# Mutating a nanobody against a Mov34/MPN/PAD-1 family protein

The nanobody covers a largely helical surface on its target, a Mov34/MPN/PAD-1 family protein from Myxococcales. This surface holds an exposed tryptophan and a helix that mixes nonpolar and acidic residues, along with nearby loops.

Target sequence: MEVAEAAVVVDQDDQPTYWHLPKGRTAASIPDSRDLWMVLWSGRERLAGVAHTHPAGVTQPSSTDLVTFEACEDGLGRRLRWWIVTPTEVMLCTHDETDPRGYRCHPDPTPHAWVEPLRRHSWPPKDPPCATHD

Starting nanobody: EVQLVESGGGTVQPGGSLRLSCEVSGTTDYIYSMGWDRQAPGKQRELVATILGRRIKEYADSVKGRFAISRDKDKNTVYLEMNNLKPEDTAVYYCDVTVLNFRTFTLTKSWGQGTQVTVSS

The predicted pose of the binder on its target:
Amino acid sequence: MEVAEAAVVVDQDDQPTYWHLPKGRTAASIPDSRDLWMVLWSGRERLAGVAHTHPAGVTQPSSTDLVTFEACEDGLGRRLRWWIVTPTEVMLCTHDETDPRGYRCHPDPTPHAWVEPLRRHSWPPKDPPCATHD
Amino acid sequence: EVQLVESGGGTVQPGGSLRLSCEVSGTTDYIYSMGWDRQAPGKQRELVATILGRRIKEYADSVKGRFAISRDKDKNTVYLEMNNLKPEDTAVYYCDVTVLNFRTFTLTKSWGQGTQVTVSS
């Protein structure tokens, strides 16, 4: 599969601290991972949030995303920033008790240095005629 | 050990209503989802309704507008309000729960023993 969801953990200085690129990720999903949780937990005091891609361009979190946001925040005991990165847009999702889905998402115009590297992990270049990429 | 106890099944006439309840106990893990499946004789088990987290509700097409799932905000109890029941709703209804263990970050799904719903004149 050429295109797959990718995720990155972002700290309070807006620095990428862990690239989550597990085996089995698809254009529509990233497998849950104990490794990701351990990174979030061990770094929780400086954690700002997590960004993940939606290769198909959907700017809103899925039902699975929303439950994951809620579960992680409950487990960590704190609110995080959740970025959704499409080919053309970056959305910032934060908890909002007044929203029917529990999270409110808005375009994030901030020029985060990790956005383009994250996109490259999700949309790898097409293979040249003489080479392959897995 | 996760335990699920369904109640509220029974026999009703077509057009009638029932309310199923399921109490989930034996876990301190995060309740990722709660829901209901059903299986009629000679048929495959099918998903009826689920509530993801605290508020995201999803329904099978065959029950939309007639059934309503809800969760007690303070308890690990899930309900299914079934209205305008039809003979094709006759089945054993199973409560299900998916829990997330934060130490291992694994999801585990469990089902109850089931409760019979019969819709007949």

Residues are numbered sequentially along each chain, not by an antibody scheme. All structures and outcomes here are a structural model's predictions, plausible but never measured. Each trial mutates the template, meaning the best design so far, and is compared with it.

## Trial 1: F105→W

Q: In the binder's CDR3, F105 rests against target D32, S33, R34 and W37. What does tryptophan do here?

A: The modelled interaction gets stronger, and W105 joins the template. It touches target S33, R34, W37 and now C72, while binder R103 gains a backbone hydrogen bond to target R34. The larger ring probably fills this site better.

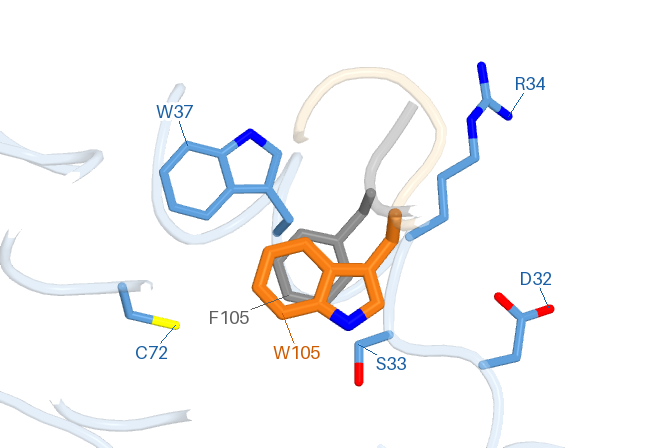
F105→W, with the old side chain gray, the new one orange, and target D32, S33, R34, W37 and C72 blue. These views use one predicted model apiece and draw its polar contacts as dashes; the description keeps to bonds found in a majority of the models.

## Trial 2: F102→R

Q: Binder F102, also in CDR3, lies against target W37, A71 and G75. How does arginine compare?

A: It brings a large predicted loss, so F102 stays. Arginine forms a salt bridge with target D74 but gives up the packing against W37 and A71. A charge pair apparently cannot replace a ring on this nonpolar patch.

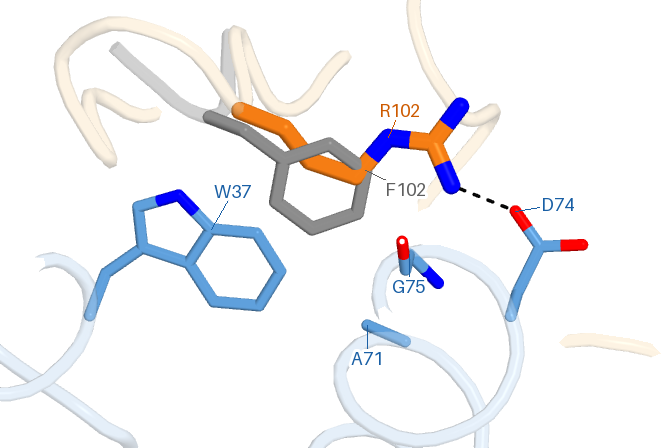
F102→R beside target W37, A71, D74 and G75.

## Trial 3: F102→Y

Q: What if the same phenylalanine, touching target W37, A71 and G75, becomes tyrosine?

A: This design is expected to be a stronger binder and becomes the template. Tyrosine retains those contacts and adds hydrogen bonds to the backbone of target A71 and G75, although binder I56 loses touch with target R101. The hydroxyl likely anchors a ring that already fits.

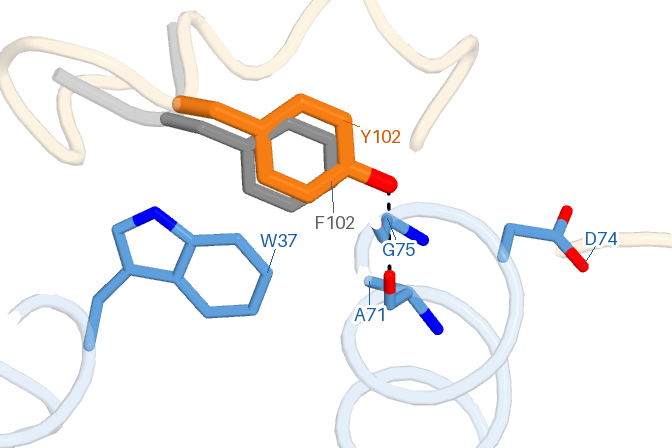
F102→Y beside target W37, A71, D74 and G75.

## Trial 4: I56→Y

Q: In CDR2, binder I56 meets target S63 and L66. How does tyrosine fare?

A: The modelled interaction gets weaker, and I56 is kept. Tyrosine touches target L66 and R101 and hydrogen-bonds to the R101 backbone, but leaves S63. Binder R55 trades its hydrogen bond to the target E97 backbone for a salt bridge with E70. The bulky ring may unsettle the loop.

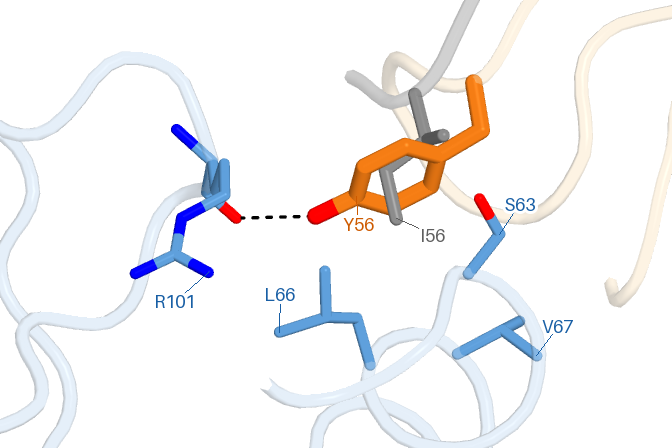
I56→Y with target S63, L66, V67 and R101.

## Trial 5: Y102→M

Q: Binder Y102 covers target W37, A71 and G75 and hydrogen-bonds to the backbone there. What happens with methionine?

A: A much weaker binder is predicted, and the template keeps Y102. Methionine still reaches target W37 and A71 but loses G75 and the hydrogen bonds. A flexible nonpolar chain seems a poor substitute for the flat ring and its hydroxyl.

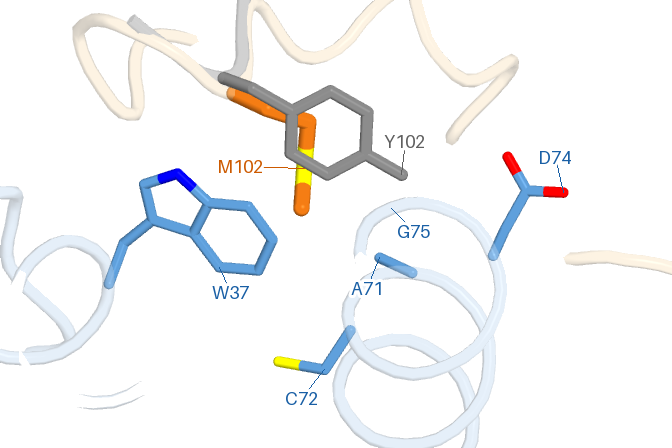
Y102→M with target W37, A71, C72, D74 and G75.

## Trial 6: W105→N

Q: In the current template, binder W105 contacts target D32, S33, R34, W37 and C72. What does asparagine change?

A: The modelled interaction gets far weaker, so W105 remains. Asparagine touches only target D32 and S33, hydrogen-bonding to the S33 backbone, and binder R103 loses its bond to target R34. The site probably needs a broad nonpolar face that extends to W37.

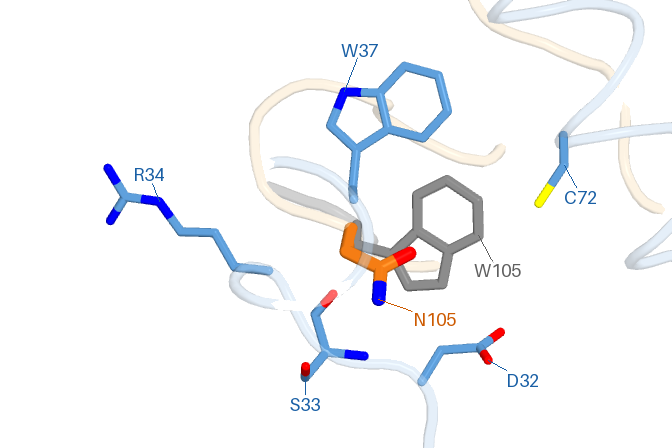
W105→N among target D32, S33, R34, W37 and C72.

## Trial 7: G53→T

Q: Binder G53, in CDR2, only grazes target V67 and E70. What follows from a threonine?

A: The predicted loss is large, and glycine stays. Binder T53 and L52 now contact target V67, but binder R54 loses its backbone hydrogen bond to target E70 and its salt bridge with D74. Binder R55 also releases the target E97 backbone. A side chain here may push the loop out of shape.

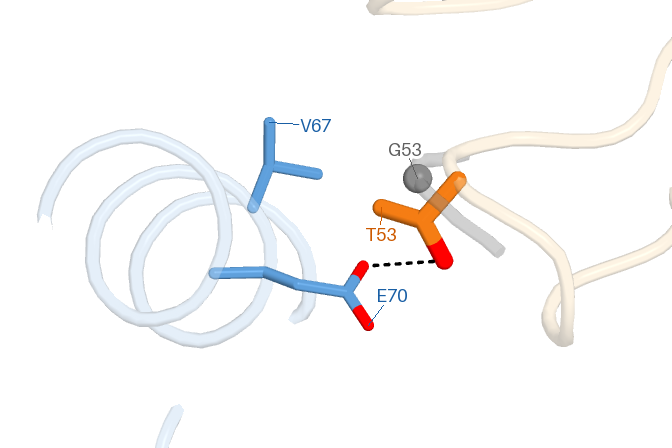
G53→T near target V67 and E70.

## Trial 8: Y32→W

Q: In CDR1, binder Y32 leans on target V67. How does tryptophan compare?

A: It gives a predicted gain and is carried forward. W32 spans target V67, T68 and A71, while binder I56 shifts from target S63 to R101. The wider ring likely buries more of the helix face.

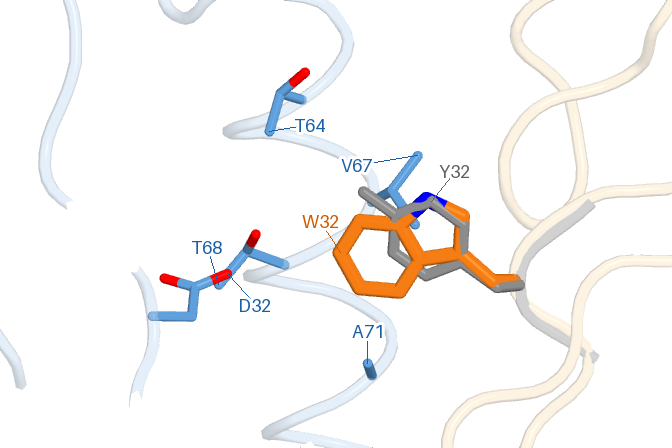
Y32→W with target D32, T64, V67, T68 and A71.

## Trial 9: Y30→D

Q: Binder Y30, in CDR1, lies along target E70, A71 and D74 and hydrogen-bonds to E70. What does aspartate do?

A: The design is expected to be a much weaker binder, so Y30 is retained. Aspartate makes no lasting contact, and a backbone hydrogen bond gained between binder Y102 and target W37 does not compensate. Lost packing and repulsion from the acidic helix probably both contribute.

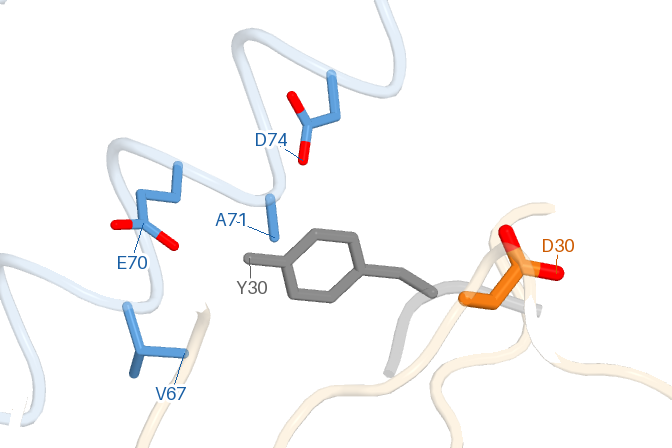
Y30→D near target V67, E70, A71 and D74.

## Trial 10: Y102→L

Q: How does leucine fare in place of binder Y102, with its contacts to target W37, A71 and G75?

A: The modelled interaction weakens, and the template is unchanged. Leucine touches target W37 and A71 without G75 or the hydrogen bonds. Binder W105 gains target T68, while binder W32 and I56 lose target A71 and R101, respectively. Again, nonpolar character alone seems insufficient.

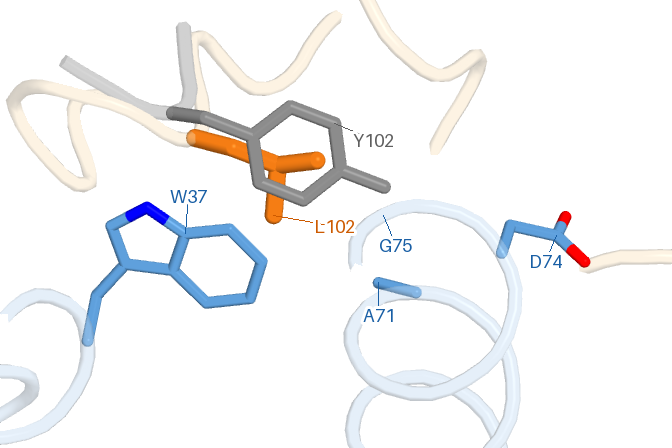
Y102→L beside target W37, A71, D74 and G75.

## Trial 11: L107→K

Q: Binder L107, in CDR3, has no consistent contact with the target. What happens with lysine?

A: Predicted binding is about the same, and L107 stays. Lysine forms a salt bridge with target D32, while binder W32 loses target A71. These changes may cancel, or the charge pair may be worth little because water competes for both partners.

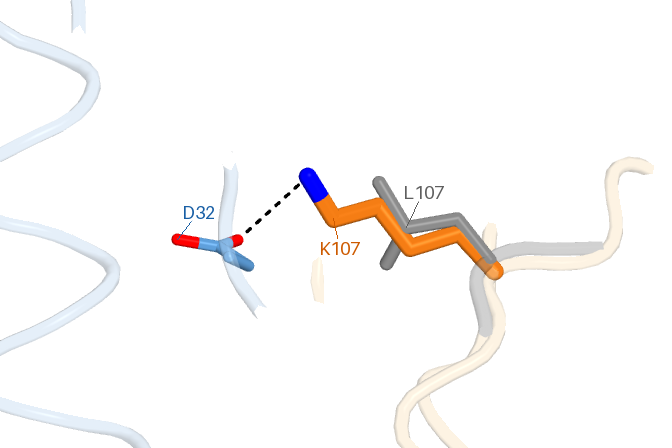
L107→K with target D32.

## Trial 12: K57→I

Q: Binder K57, in CDR2, also lacks a regular partner on the target. What does isoleucine change?

A: The modelled interaction holds level, and the template keeps K57. Isoleucine finds no partner either, which likely explains the result. Binder R54 comes near the similarly charged target R79 at no evident cost.

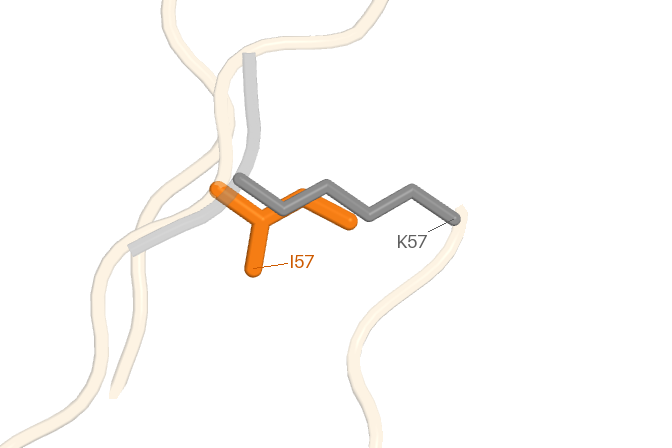
K57→I, with no target residue close enough to be drawn.

## Trial 13: Y30→L

Q: Binder Y30 touches target E70, A71 and D74. What if it becomes leucine?

A: The result is a predicted loss, so tyrosine remains. Leucine holds target A71 and D74 but neither touches E70 nor hydrogen-bonds to it. Together with the larger loss for aspartate, this suggests that coverage of the helix matters here.

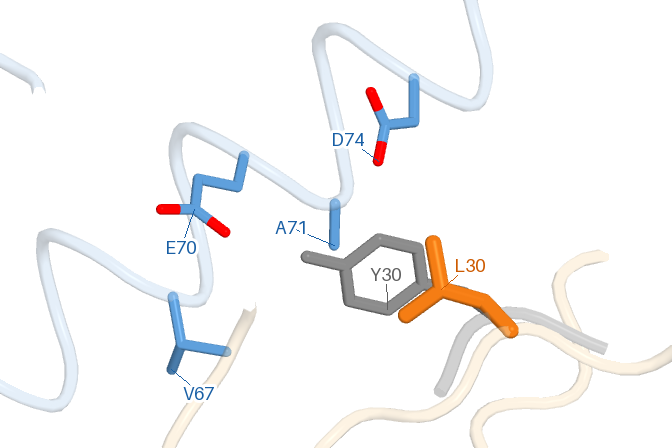
Y30→L near target V67, E70, A71 and D74.

## Trial 14: G53→D

Q: Binder G53 sits just within reach of target V67 and E70. How does aspartate fare?

A: A weaker binder is expected, and G53 is kept. Aspartate contacts both residues, bringing its negative charge close to that of E70. Binder Y30 and R54 lose their hydrogen bonds to target E70, and binder R55 swaps the target E97 backbone for a salt bridge with E70. Loop disturbance is again plausible, though the contacts do not clearly explain why threonine costs more.

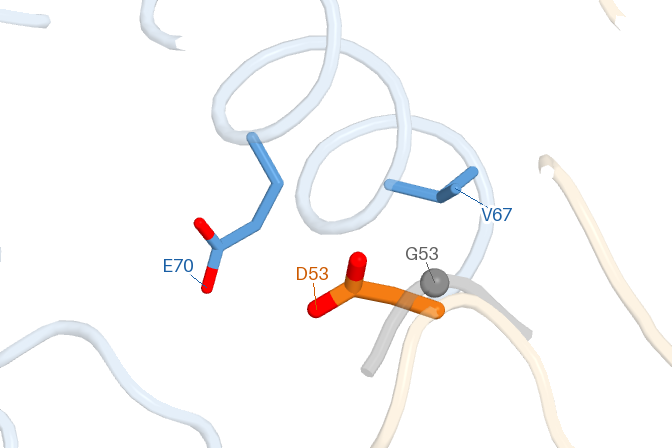
G53→D near target V67 and E70.

## Trial 15: E58→T

Q: Binder E58, in CDR2, brushes target S63. What does threonine do?

A: There is no clear predicted gain or loss, so E58 stays. Threonine makes no persistent contact, while binder L52 and I56 pick up target S63 and I56 lets go of target R101. Position 58 appears to contribute little.

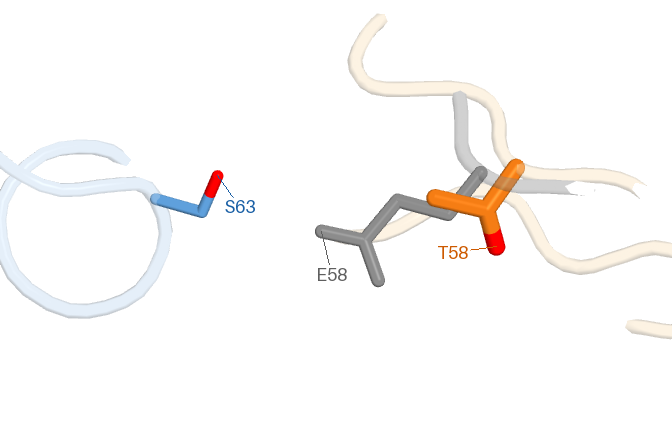
E58→T with target S63.

## Trial 16: Y102→D

Q: What happens when aspartate replaces binder Y102, which rests on target W37, A71 and G75?

A: The modelled interaction gets much weaker, and Y102 remains. Aspartate makes only a backbone hydrogen bond to target W37. A short, charged side chain probably cannot cover this patch, and nearby target D74 may repel it.

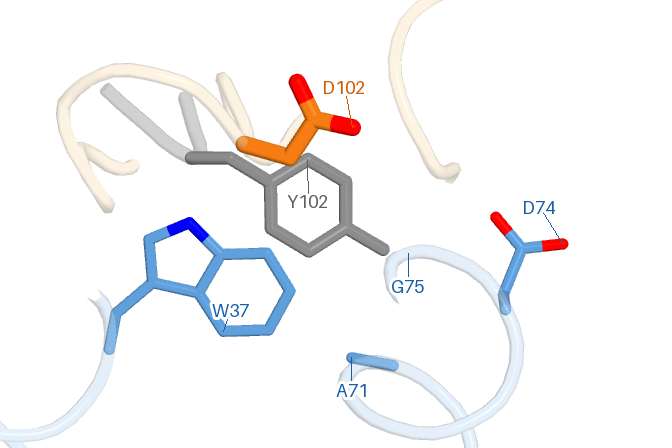
Y102→D beside target W37, A71, D74 and G75.

## Trial 17: R54→P

Q: In CDR2, binder R54 touches target E70, bonds to it through its own backbone, and forms a salt bridge with D74. How does proline compare?

A: Predicted binding is essentially unchanged, and R54 stays. Proline still touches target E70 but makes neither polar link. Binder Y30 loses its hydrogen bond to target E70, and binder R55 exchanges its bonds to the target E97 and D99 backbone for a salt bridge with E70. That bridge or proline's rigidity may compensate, or the lost links may matter little.

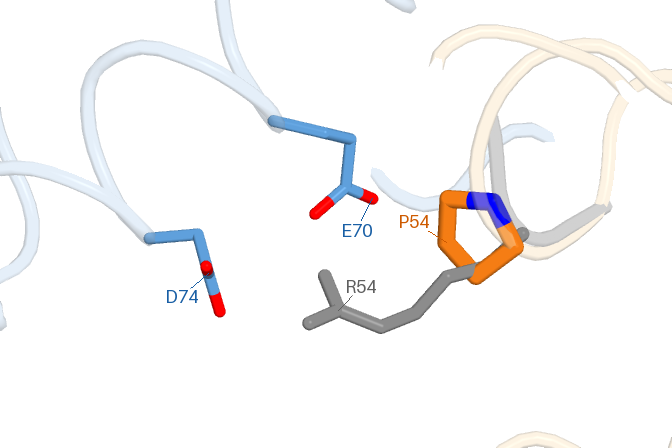
R54→P beside target E70 and D74.

## The design with Y32→W, F102→Y and F105→W

The best design is the template from trial 8, which carries these three mutations. It is expected to be a far stronger binder than the starting nanobody, and its interface is predicted with confidence.

Final sequence: EVQLVESGGGTVQPGGSLRLSCEVSGTTDYIWSMGWDRQAPGKQRELVATILGRRIKEYADSVKGRFAISRDKDKNTVYLEMNNLKPEDTAVYYCDVTVLNYRTWTLTKSWGQGTQVTVSS

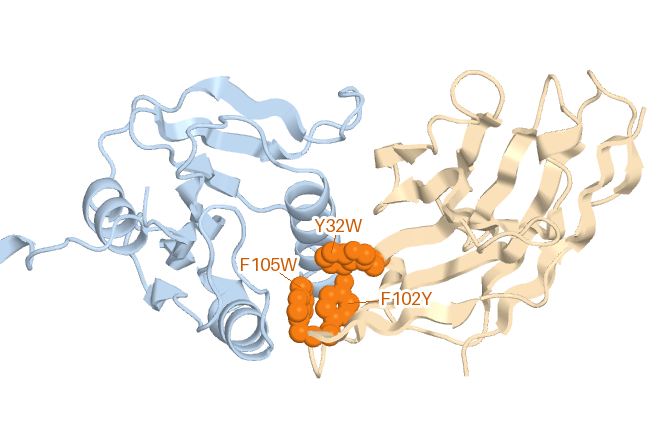
The final complex, with the target pale blue, the binder pale orange, and the side chains from Y32→W, F102→Y and F105→W as orange spheres.

## What this target wants from a binder

The predictions favor aromatic side chains in CDR1 and CDR3. At binder position 102, tyrosine does best, covering target W37 and hydrogen-bonding to the backbone of A71 and G75. Position 105 favors tryptophan, which reaches from the target loop around S33 to W37 and C72. Binder Y30 and W32 together cover the target helix from V67 to D74.

In CDR2, the predictions favor glycine at 53 and isoleucine over tyrosine at 56, with binder R55 lying along the target loop from E97 to G102. The mutations tried at binder positions 54, 57, 58 and 107 make little predicted difference.

The changes to avoid are replacing the aromatic rings with aliphatic, small polar or charged side chains, and adding bulk at binder position 53 or 56. None of the trials that add a salt bridge brings a predicted gain, so this surface appears to reward well-fitted rings more than extra charge pairs.